The target is the bacterial addiction module toxin RelE: MKPTRRHKQFKKHFKIRIVPNKKLILQFQECLILFKAGHRGYLLNDHALTGKLAGKRAFSVAGNIRVVYEETEDVITFLDIGSHNQVYR

The starting nanobody, numbered sequentially along its chain, is: QVQLVESGGGLVQAGGSLRLSCAASGITSDIAILGWYRQAPGKERELVAGITIIRGRTYYADSVKGRFTISRDNAKNTVYLQMNSLKPEDTAVYYCAALGYNFKLYYYWGQGTQVTVSS

Predicted structure:
């Protein structure tokens, strides 16, 4: 499986936005396993981003919360996590 | 210790139905998905269906969509695979799986149950 790493911004925002909510932590873990098992598409609403974020992708965790990531041939980097307005500005 | 025990396999004519059961015990908090995989002779093990533990979201291989249904009885820690409109191509050993993540994706497997579909 392609390795994943977490950008400094992702780690910071995960701690601030996700860690205080145990339900979101569990929902993120569920989505992470789906993502790592290759079940991205419809189930995670995984999609390419446009505009300022062209070349990046996002998937949904819960409600309005999504992960923004970048995928190269060798590695996947989780760049940010948060609500639509937080991660797309 | 995670243990997965499958049952319900057998011989069935094409067009028929079978229901597989998987009794799961020892499920830990790092396990997030229960599922079914299958392996035909000379082929690699492949996904059939999965169900997420927290939200109960289901997913299927394209080859079984509309014919197979995965479900879970949370009270009994049992996962089921209802297989309808069976085809000879569905002949395989069916494995229950539990998927977890701890620095990497990992799988627990049952011993498997044989499903044979005759024409």

All structures and binding changes here are computed predictions, not experimental observations.

Problem. Assess whether D30N, in the binder's CDR1, is likely to gain or lose affinity.

Solution. Likely neither; affinity probably holds. D30 only grazes target Q29 and I33, and asparagine grazes just the latter. The negative charge seems to matter little at this edge. The starting design remains the incumbent, the best so far.

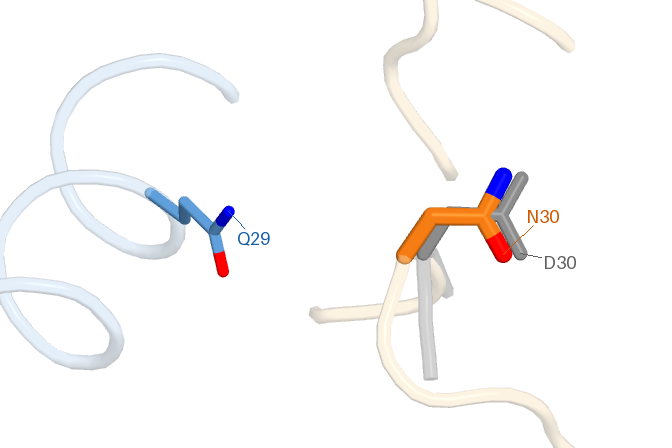
D30N near target Q29, with the old side chain gray, the new one orange and target residues blue. Dashes in these pictures mark polar contacts in a single prediction; the text goes by what most predictions agree on, which may be fewer bonds.

Problem. With I33N in CDR1, does the binder still hold onto the target as well?

Solution. No, it is predicted to hold less well. The binder's isoleucine rests against target I33 and L34, whereas asparagine merely brushes L34. A polar amide is probably a poor partner for this hydrophobic patch. The isoleucine stays.

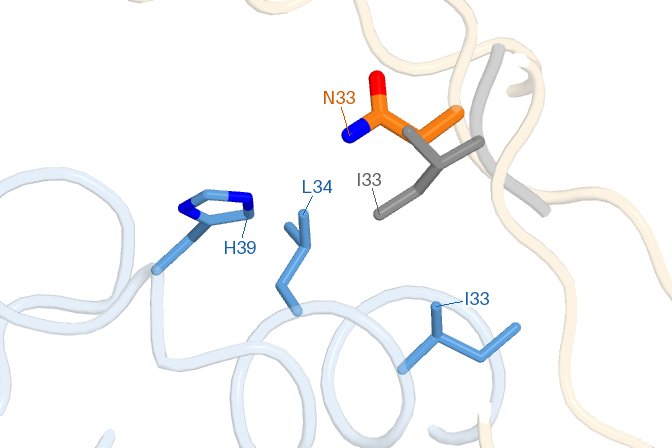
I33N with target I33, L34 and H39.

Problem. Would L99Q, in CDR3, make the binder better?

Solution. Probably not; it looks worse and is dropped. Both side chains lie against target I33, which binder L105 now also reaches, but binder R55 loses a backbone hydrogen bond to target E30. Glutamine may fit the space while suiting its nonpolar surroundings less well.

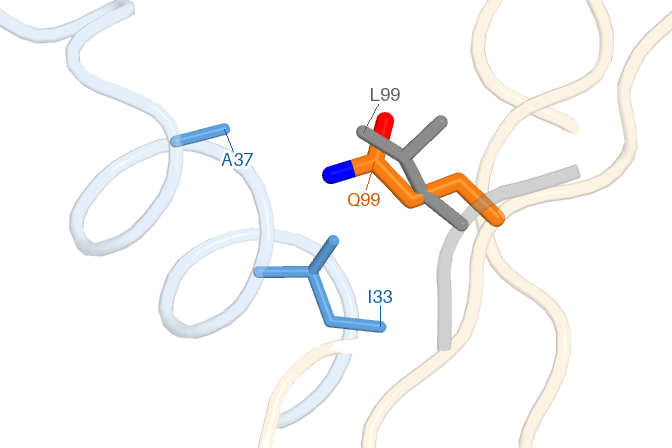
L99Q with target I33 and A37.

Problem. Tighter or looser binding after Y101R in CDR3?

Solution. Much looser, by prediction. The tyrosine lies against target L32, I33 and K36; with arginine, no reliable binding arrangement emerges. Losing the aromatic surface and bringing a positive charge near target K36 could both contribute. Y101 is retained.

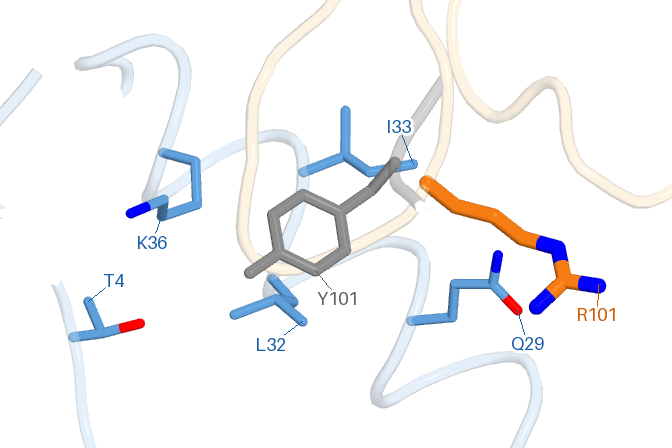
Y101R, overlaid on the earlier design's pose, with target T4, Q29, L32, I33 and K36.

Problem. Assess whether the binder's I33L variant is likely to gain or lose affinity.

Solution. Likely to gain, and it becomes the incumbent. The binder shifts on the target, and position 33 trades target I33 and L34 for L43. Binder A32 picks up target L34, I54 reaches target Q27, and I53 gains a backbone hydrogen bond to target E30. Meanwhile, binder R57 loses its hydrogen bond to the target L43 backbone, and Y59 leaves target L34 and H39. Leucine stays hydrophobic but branches farther from the backbone, which plausibly permits a better overall seating.

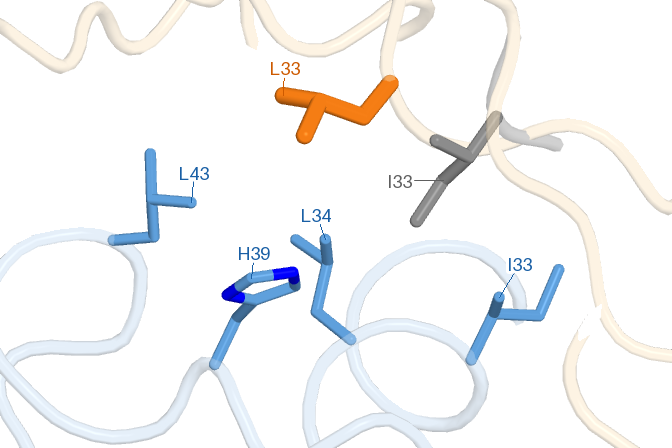
I33L with target I33, L34, H39 and L43.

Problem. With Y107F in CDR3, does the binder hold on as well as the incumbent?

Solution. No, the predicted hold is weaker, so the tyrosine stays. Y107 lightly touches target H39, while phenylalanine makes no lasting contact. The missing hydroxyl may matter, although so faint a contact is thin evidence.

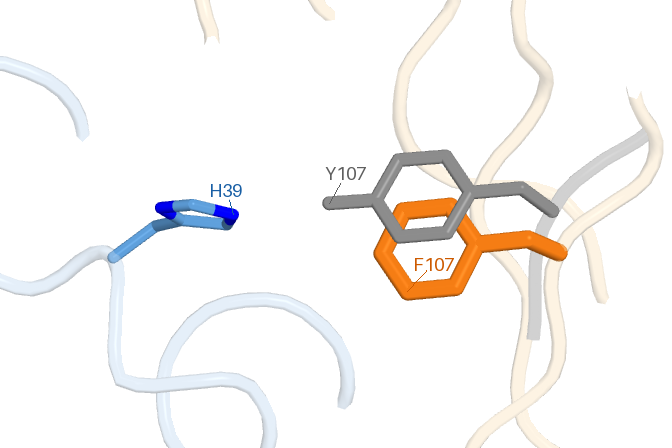
Y107F with target H39.

Problem. Would T52V, in CDR2, improve the binder?

Solution. Probably not; it looks far worse and is discarded. Threonine both touches target E30 and hydrogen-bonds to it. Valine, similar in shape, touches target E30, L34 and L43 but has no hydroxyl to offer. Extra nonpolar contact apparently cannot make up for depriving the carboxylate of a partner.

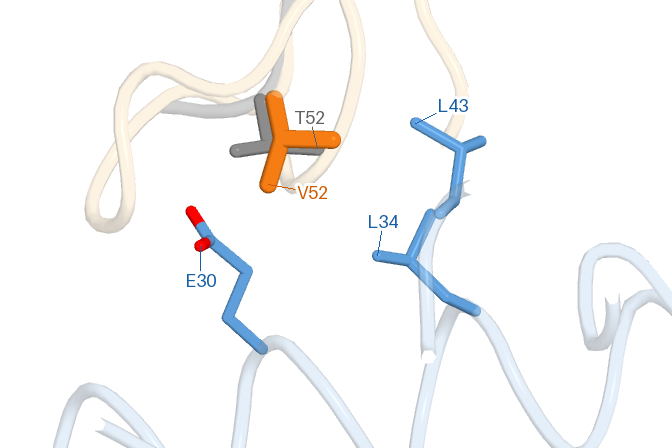
T52V with target E30, L34 and L43.

Problem. Tighter or looser after Y106E in CDR3?

Solution. Far looser, as modelled, with no dependable pose. Y106 has no persistent contact with the target, so the contacts do not explain this. The ring might support the loop's shape. The incumbent stands.

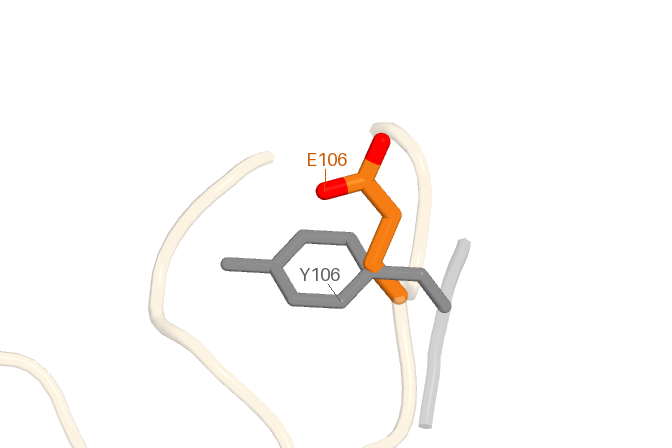
Y106E, overlaid on the earlier design's pose, with no target residue close enough to draw.

Problem. Assess whether I31T, in CDR1, is likely to gain or lose affinity.

Solution. Likely to gain. Neither side chain touches the target consistently, leaving the improvement unexplained by contacts, though a more polar residue may suit this part of the loop. The new incumbent carries I31T and I33L.

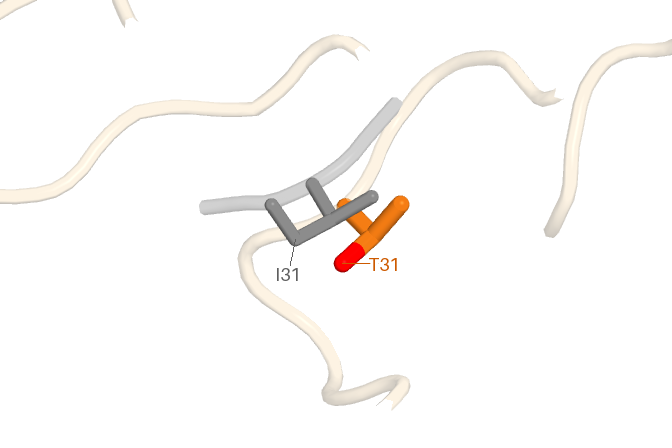
I31T, with no target residue near enough to show.

Problem. With L33D, does the binder keep its hold on the target?

Solution. No, it is expected to hold far less well. The incumbent's leucine sits against target L34 and L43; aspartate only skims target L34 and H39. The contacts that binder A32, I53 and I54 gained with I33L disappear. Binder T52 and R57 gain packing against target E30 and L43 respectively, and Y59 hydrogen-bonds to target H39, but these seem poor compensation. As with asparagine, a short polar side chain appears ill suited to this greasy patch. Leucine stays.

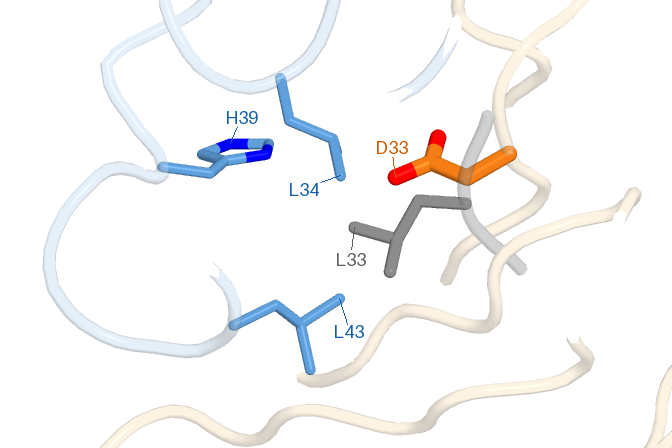
L33D with target L34, H39 and L43.

Problem. Would Y107H make the binder better?

Solution. Probably not; it looks much worse, and no trustworthy pose is found. In the current incumbent, Y107 hydrogen-bonds to target H39. Phenylalanine lacks the hydroxyl, and histidine lacks both the hydroxyl and the reach, so the two results suggest that tyrosine's polar tip is useful. Y107 is kept.

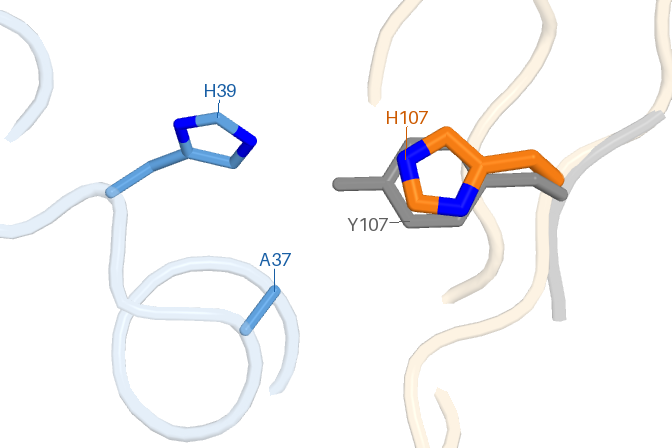
Y107H, overlaid on the earlier design's pose, with target A37 and H39.

Problem. Tighter or looser after A32V in CDR1?

Solution. Much looser, the prediction says. Alanine nestles against target I33 and L34. Valine keeps these and adds target E30, but binder L99 loses target A37 and binder L105 loses target K36. The extra bulk may wedge CDR3 away from the target helix. Alanine remains.

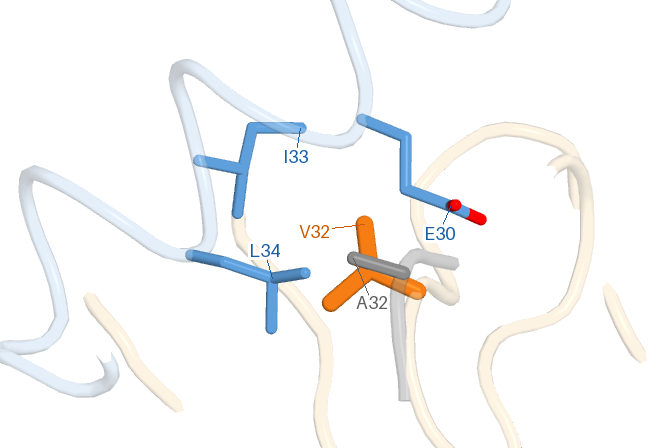
A32V with target E30, I33 and L34.

Problem. Assess whether the binder's T52H variant is likely to gain or lose affinity.

Solution. Likely to lose a great deal. Threonine hydrogen-bonds to target E30, while the histidine design settles into no convincing pose. Histidine can donate a hydrogen bond, but its ring is probably too large here. Together with valine, this suggests the site needs both small size and a donor. T52 stays.

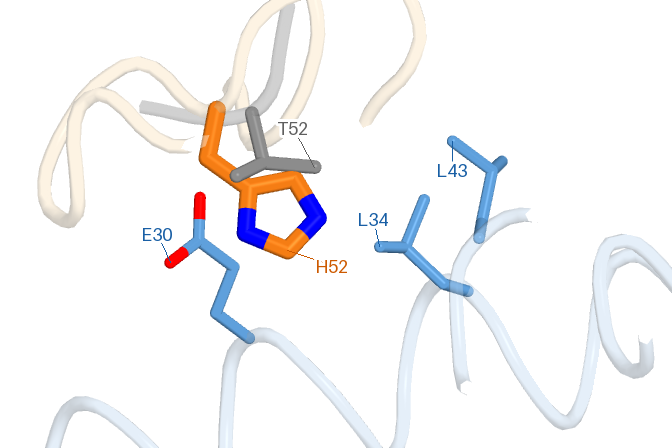
T52H with target E30, L34 and L43.

Problem. With L99M, does the binder hold on as well as before?

Solution. No, its computed hold is far weaker, and the substitution is rejected. Leucine now rests on target A37, and methionine reaches both target A37 and I33. The contacts alone do not account for the loss. Leucine's compact branched shape may fit better than a longer, flexible chain, whether methionine or glutamine.

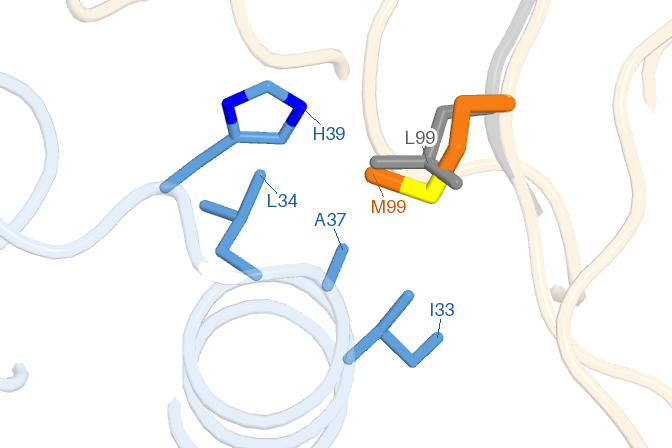
L99M with target I33, L34, A37 and H39.

Problem. Would R57S, in CDR2, make the binder better?

Solution. Probably not; it looks unchanged. Arginine only brushes target Y42, L43 and N45, and serine still brushes L43. Having lost its hydrogen bond with I33L, the long charged side chain seems to contribute little. The incumbent keeps R57.

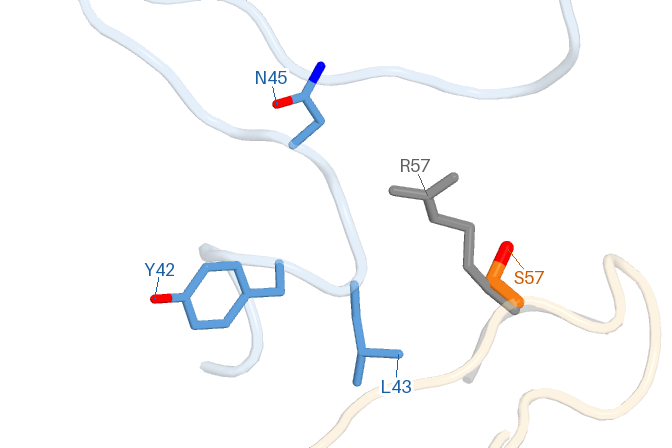
R57S with target Y42, L43 and N45.

Problem. Tighter or looser after L99Q, this time in the binder carrying I31T and I33L?

Solution. Far looser, by prediction. Leucine contacts target A37, whereas glutamine now yields no credible pose. The penalty is larger than in the starting design, perhaps because the shifted binder depends more on leucine's fit. L99 is retained.

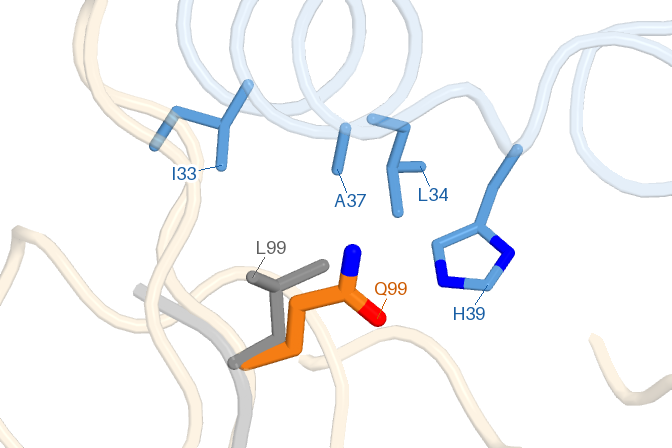
L99Q, overlaid on the earlier design's pose, with target I33, L34, A37 and H39.

Problem. Assess whether F103R, in CDR3, is likely to gain or lose affinity.

Solution. Likely to gain, and the substitution is adopted. Neither residue stays in contact with the target, so no direct interaction explains it. If the position faces solvent, arginine may be more comfortable there than a hydrophobic ring.

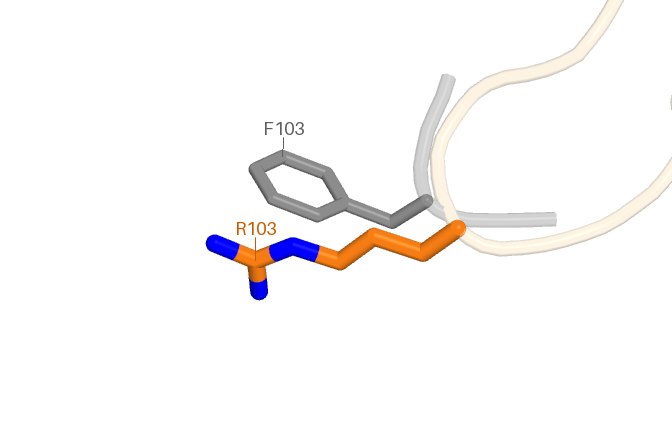
F103R, with no target residue within drawing range.

The best design overall combines I31T, I33L and F103R, and is predicted to bind far better than the start, with a confidently modelled interface: QVQLVESGGGLVQAGGSLRLSCAASGITSDTALLGWYRQAPGKERELVAGITIIRGRTYYADSVKGRFTISRDNAKNTVYLQMNSLKPEDTAVYYCAALGYNRKLYYYWGQGTQVTVSS

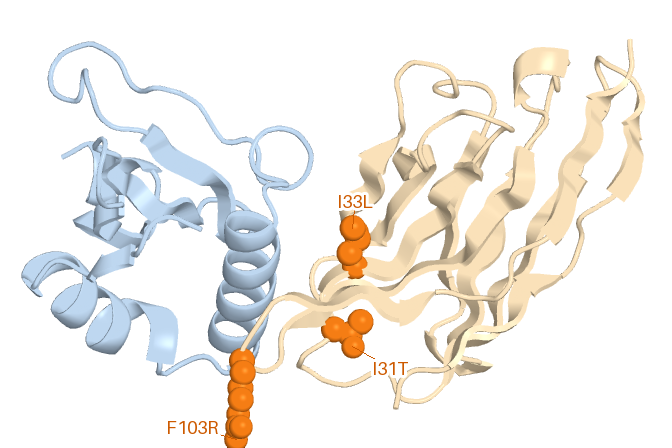
The final complex, with the target pale blue, the binder pale orange and side chains that differ from the start as orange spheres.

The predictions favor a binder that surrounds target E30 with polar partners. Binder T52 supplies a small hydrogen-bond donor, R55 forms a salt bridge, and I53, I54 and R55 make backbone hydrogen bonds to the same glutamate. R55 also hydrogen-bonds to the target L43 backbone, while I54 covers target L26 and Q27.

The neighboring surface favors closely fitted nonpolar side chains: a small alanine at binder position 32 against target I33 and L34, leucine at 33 and tyrosine at 59 against target L43, and leucine at 99 against target A37. Binder Y101 covers target I33 and K36, and L105 covers target K36 and A37. Tyrosine is also preferred at binder positions 106 and 107, though neither is a main contact in the final model.

Binder positions 30 and 57 tolerate the substitutions tried, and the more polar residues at 31 and 103 are favored without steady target contact. The predictions argue against short polar residues at 33, flexible replacements at 99, added bulk at 32 or 52, removing the donor at 52, and exchanging Y101 or Y106 for the charged residues tried. Touching more of the target does not by itself improve predicted binding.